The target is a bacterial PaaI family thioesterase.

Target sequence: MSARVPVEFRGQPEPFFALLGFDIDEVQPDFCRMRLPFRPALRTGGEMVHGGAIASLIDSAGVVAVWSNVPPEITRGATASMTVHYLAAAEGVDLVAEARIVRRGRSVVFVDVTVSSPDGEPVAKGTLVYKLSGGSSRQG

Starting minibinder sequence: SYVMLFFFRYKGKQYLIVLTYKDGKVSARLFPPGKKSVTIKLELKGPTVREQYEEAKRRFIEYLREQ

All structures and outcomes here are computed predictions, not measurements.

The first design changes binder phenylalanines 7 and 31 to leucine. Phe7, on the first strand, rests against target Trp67, while Phe31, on the third, covers target Ile24, Glu26 and Val27. With these edits, predicted binding appears greatly diminished, and the starting sequence remains the running best. The variant cannot be placed reliably on the target. Leucine may be too small to replace a broad ring, though either edit could be responsible.

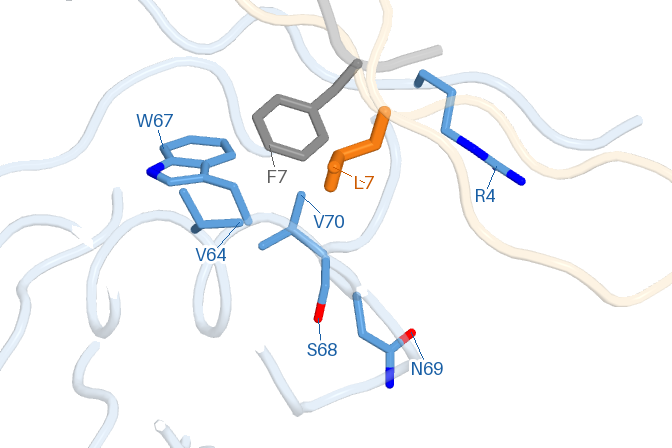
Binder phenylalanine 7 to leucine near target Val64, Trp67 and Ser68, with the old side chain gray, the new one orange and target residues blue. Throughout, dashed lines are the polar contacts of just the one model drawn; the text follows the consensus of the predictions, so the two can differ.

Next comes leucine 5 to histidine, at a first-strand position that touches target Glu14. The result is a large loss of predicted affinity against the running best. No dependable pose emerges, but a polar ring plausibly suits this spot less well than a hydrophobic side chain.

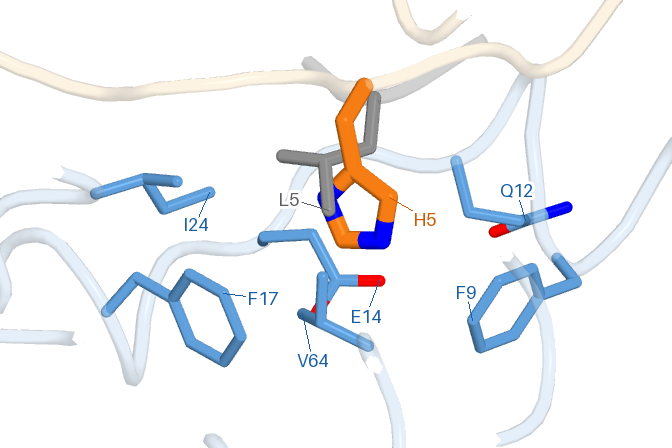
Binder leucine 5 to histidine, with target Glu14, Phe17 and Ile24.

On the third strand, arginine 29 to tyrosine replaces a side chain that hydrogen-bonds to the backbone of target Ile24 and Asp25. This variant's modelled grip is far looser than the running best's, and its placement is uncertain. Arginine can donate to neighbouring carbonyls at once, which tyrosine's lone hydroxyl probably cannot match.

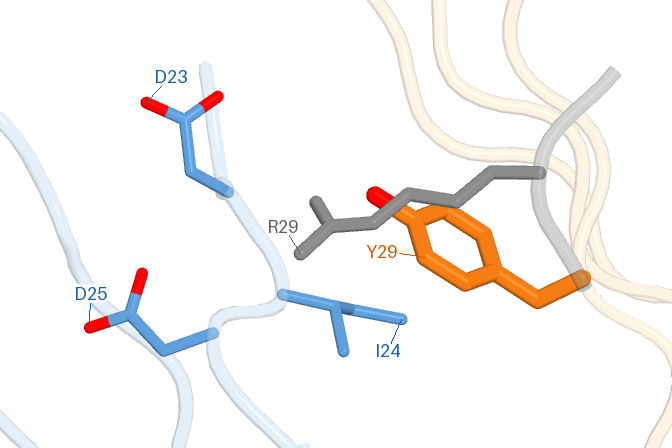
Binder arginine 29 to tyrosine beside target Asp23, Ile24 and Asp25.

The next design pairs glycine 34 to glutamine with arginine 50 to methionine. The binder's loop residue Gly34 bonds through its backbone to target Gln28, and its helical Arg50 leans on target Phe9. Together the edits weaken predicted binding relative to the running best. With no trustworthy pose, an altered loop cannot be told apart from a disturbed helix contact.

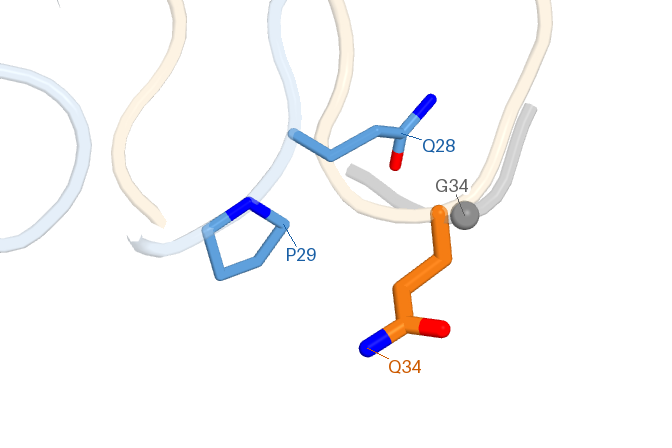
Binder glycine 34 to glutamine, with target Gln28 and Pro29.

Leucine 5 to glycine removes the binder side chain lying against target Glu14. When it is modelled, the complex is strongly destabilized compared with the running best and has no well-defined arrangement. Glycine favors strands poorly, but taken with histidine, the result suggests that leucine's hydrophobic bulk matters too.

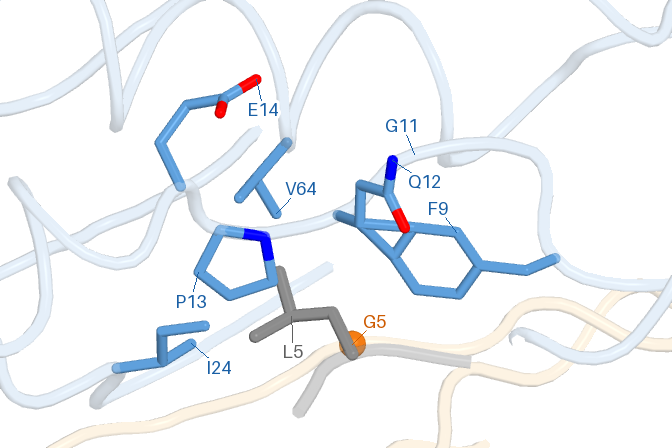
Binder leucine 5 to glycine, with target Glu14, Ile24 and Val64.

In the binder's loop, lysine 35 to tyrosine alters a residue whose backbone hydrogen-bonds to target Gln28. With tyrosine present, predicted binding appears much weaker than in the running best. There is no reliable pose, and the old contact does not explain the drop, since tyrosine has the same backbone groups.

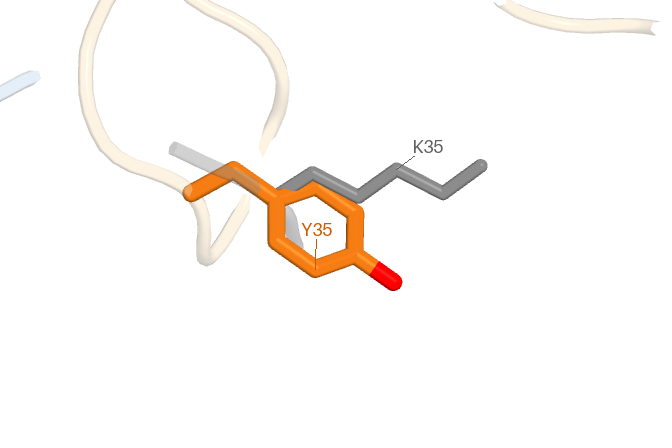
Binder lysine 35 to tyrosine, with no target residue near enough to draw.

Leucine 5 to arginine now comes with glycine 34 to threonine, at positions that touch target Glu14 and Gln28 respectively. Predicted affinity falls below that of the running best, and the new contacts cannot be read with confidence. Any attraction between arginine and target Glu14 seems insufficient, although the threonine obscures arginine's own effect.

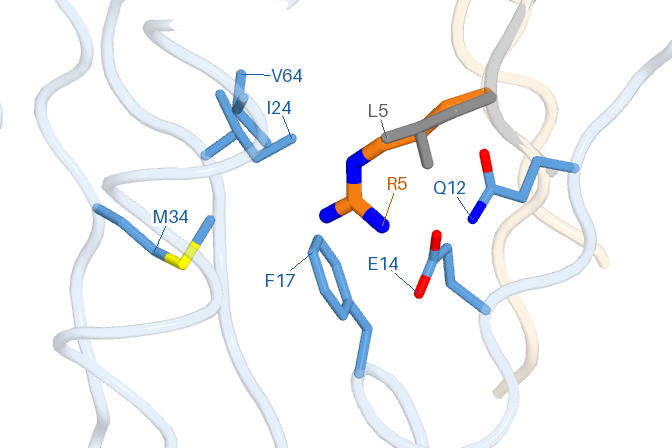
Binder leucine 5 to arginine, laid onto the earlier design's pose, near target Glu14, Phe17 and Ile24.

Phenylalanine 6 to proline changes a first-strand residue that sits against target Gly11. The modelled grip is looser than the running best's, with no convincing placement. Proline lacks an amide hydrogen and restricts the backbone, so it probably distorts the strand.

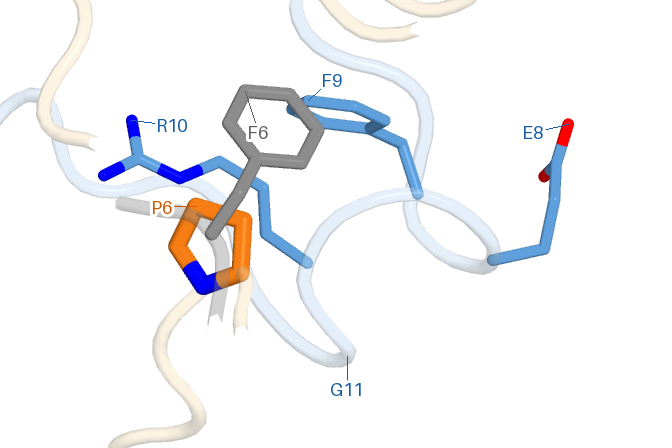
Binder phenylalanine 6 to proline beside target Phe9, Arg10 and Gly11.

On the same strand, methionine 4 to tyrosine replaces a side chain lying along target Gly11, Gln12 and Pro13. The edit strengthens predicted binding, and this design becomes the running best. Binder Tyr4 touches target Gln12 and Pro13, so it gains no new partner. The benefit may lie in fit, as aromatic rings often stack well against proline.

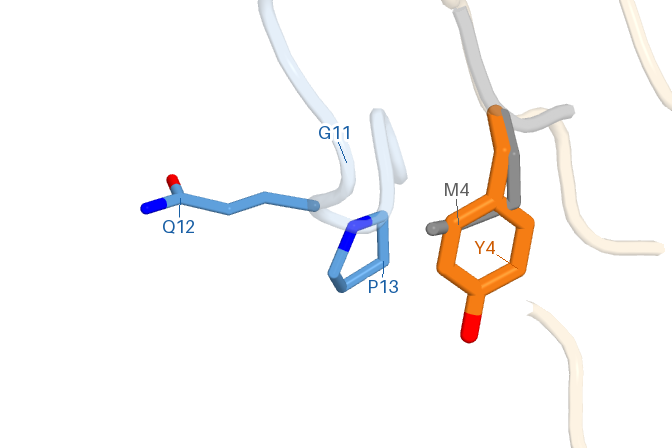
Binder methionine 4 to tyrosine, with target Gly11, Gln12 and Pro13.

Keeping Tyr4, the next design adds phenylalanine 6 to alanine and proline 32 to glutamine. Binder Phe6 contacts target Gly11, while the loop's Pro32 only grazes target Val27 and Gln28. The modelled complex is stabilized, and both edits join the running best. Ala6 just brushes target Arg10 and Gly11, and Gln32 makes a backbone hydrogen bond to target Gln28. Elsewhere, binder Tyr2 reaches target Pro13, Val3 reaches target Ala18, and Leu5 pairs its backbone with that of target Gln12. Removing the ring may let the strands approach, and removing proline may free the loop to bond, but neither edit is tested alone.

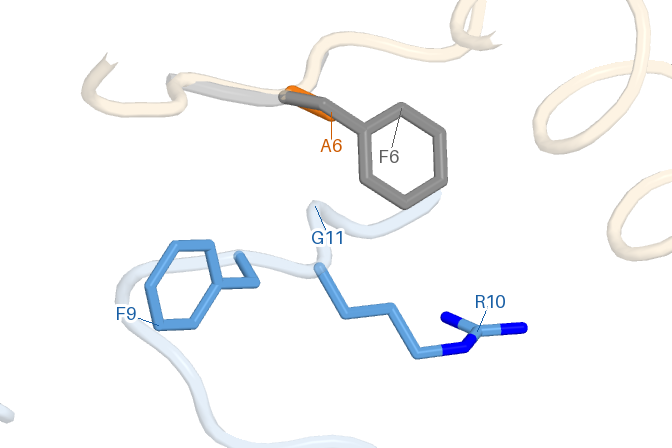
Binder phenylalanine 6 to alanine beside target Phe9, Arg10 and Gly11.

On that background, glutamine 14 to isoleucine changes a second-strand residue that hydrogen-bonds to the backbone of target Trp67. Predicted binding appears greatly enhanced, making this the running best. Ile14 nestles against target Phe9, Ser68 and Asn69. Binder Phe7 also gains backbone pairing with target Phe9 and contacts with target Arg10 and Val64. A branched hydrophobic side chain likely helps hold the target's Phe9 segment alongside the first strand, outweighing the lost hydrogen bond.

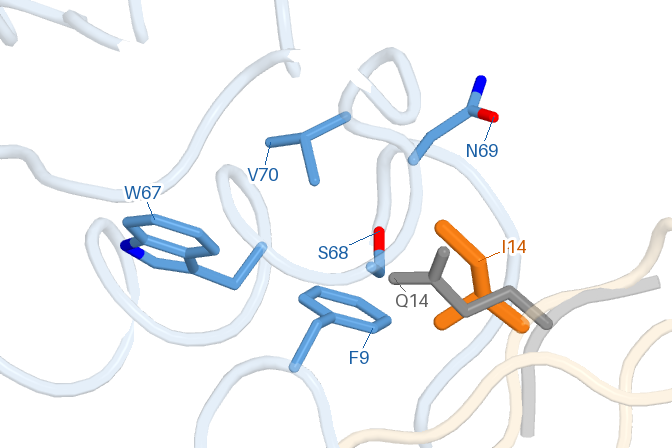
Binder glutamine 14 to isoleucine among target Phe9, Trp67, Ser68 and Asn69.

Isoleucine 14 to leucine is then combined with glycine 34 to leucine. Binder Ile14 touches target Phe9, Ser68 and Asn69, and Gly34 bonds to target Gln28. The outcome is a large loss of predicted affinity against the running best. Both leucines keep those partners, yet binder Phe7 loses its packing against target Arg10, and Phe8 parts from target Pro6 and Glu8. The cost seems to arise indirectly along the first strand and cannot be assigned to one edit.

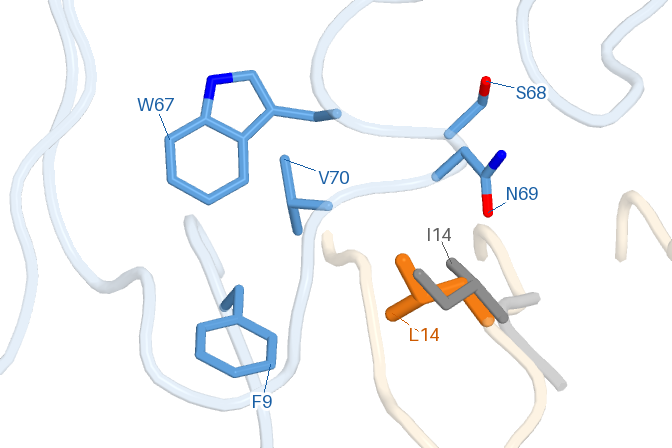
Binder isoleucine 14 to leucine, with target Phe9, Ser68 and Asn69.

Tyrosine 4 to threonine replaces a ring that, in the running best, spans target Gly11, Gln12 and Pro13. The variant's computed grip is looser than before. Thr4 retains only target Gly11, and although binder Ile14 picks up target Val70, Phe7 loses its packing against target Phe9 and its backbone bonds to target Phe9 and Arg10. Threonine may be too short to steady this stretch.

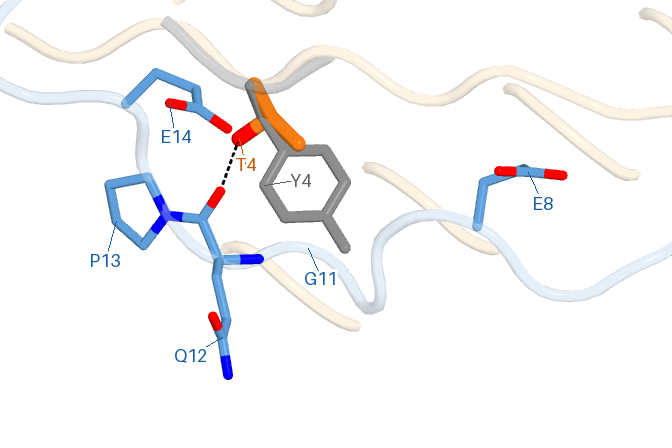
Binder tyrosine 4 to threonine near target Gly11, Gln12 and Pro13.

Tyrosine 4 to glutamate swaps the same ring over target Gly11 to Pro13 for an acid. It weakens predicted binding sharply relative to the running best. Glu4 touches only target Pro13. Binder Ile14 again gains target Val70, while Phe7 loses its backbone pairing and its packing against target Arg10. Beyond the missing ring, a negative charge in the vicinity of target Glu14 may add a penalty.

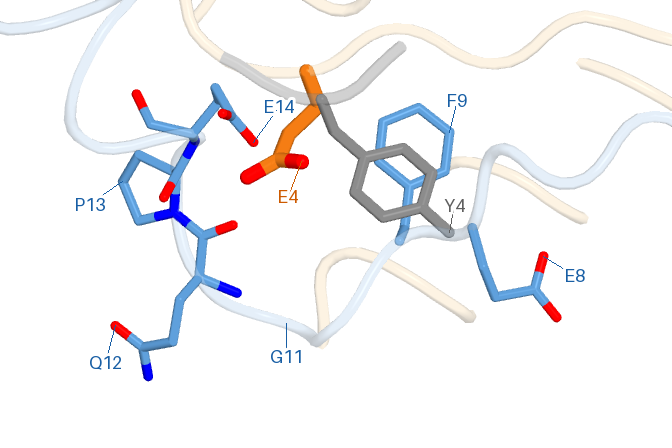
Binder tyrosine 4 to glutamate, with target Gln12, Pro13 and Glu14.

Tyrosine 4 to methionine puts the starting residue back beside target Gly11, Gln12 and Pro13. When modelled, the complex is less stable than the running best. Met4 keeps only target Pro13, with the same shifts at binder Ile14 and Phe7 as glutamate brings. Since a flexible hydrophobic chain also falls short, tyrosine's flat ring is probably what counts.

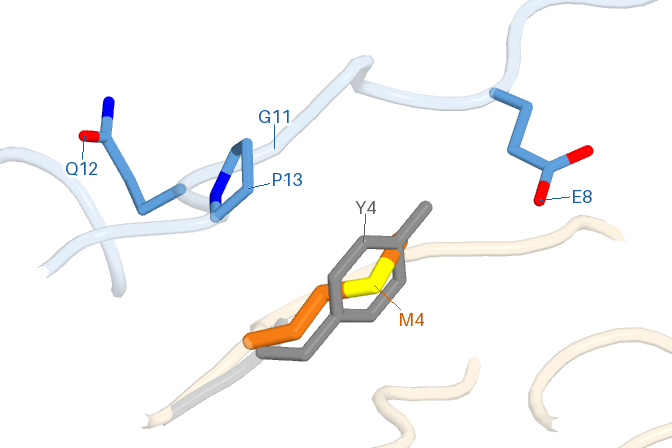
Binder tyrosine 4 to methionine beside target Gly11, Gln12 and Pro13.

Another design couples isoleucine 14 to leucine with isoleucine 61 to threonine. Binder Ile14 meets target Phe9, Ser68 and Asn69, while the helix's Ile61 rests on target Pro6. With both edits, predicted binding appears diminished against the running best. Leu14 trades target Phe9 for Val70, and Thr61 makes no consistent contact. Binder Phe7 loses packing against target Arg10 and Val64, and Phe8 against target Glu8. Both designs with Leu14 fare worse, hinting that isoleucine's shape matters, but each carries a second edit.

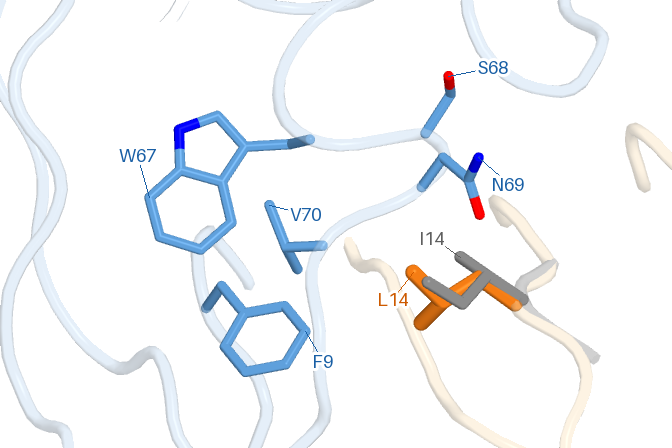
Binder isoleucine 14 to leucine among target Phe9, Ser68, Asn69 and Val70.

The best design overall carries methionine 4 to tyrosine, phenylalanine 6 to alanine, glutamine 14 to isoleucine and proline 32 to glutamine. It is predicted to bind far better than the start, with a confidently modelled interface.

Final sequence: SYVYLAFFRYKGKIYLIVLTYKDGKVSARLFQPGKKSVTIKLELKGPTVREQYEEAKRRFIEYLREQ

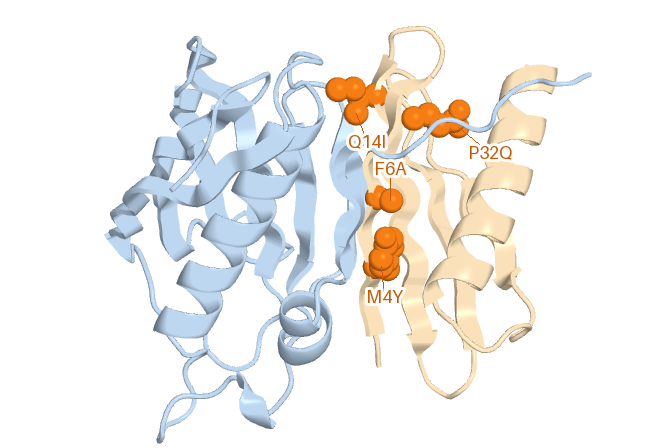
The whole final complex, with the target pale blue, the binder pale orange and side chains that differ from the start as orange spheres.

The predictions favor a binder whose first strand pairs with the target's backbone between Phe9 and Glu14, through binder Val3, Leu5 and Phe7. Around that pairing, they prefer tyrosine at position 4 over target Gly11 to Pro13, hydrophobic leucine at 5 against target Phe17 and Ile24, and isoleucine at 14 against target Phe9, Ser68 and Asn69. A small alanine at 6 and glutamine at 32 are favored as a pair. So are the rings of binder Phe7, by target Val64 and Trp67, and Phe31, across target Ile24 to Val27. Binder Arg29 supplies hydrogen bonds to the target's backbone, the following loop holds target Gln28, and the helix offers Lys57 for a salt bridge with target Glu8 and Ile61 for packing against target Pro6.

The predictions disfavor short, flexible or acidic replacements for binder Tyr4, polar residues or glycine at 5, proline at 6, and tyrosine at 29 or 35. Binder Gly34 also seems best kept, though it is only ever changed alongside another edit.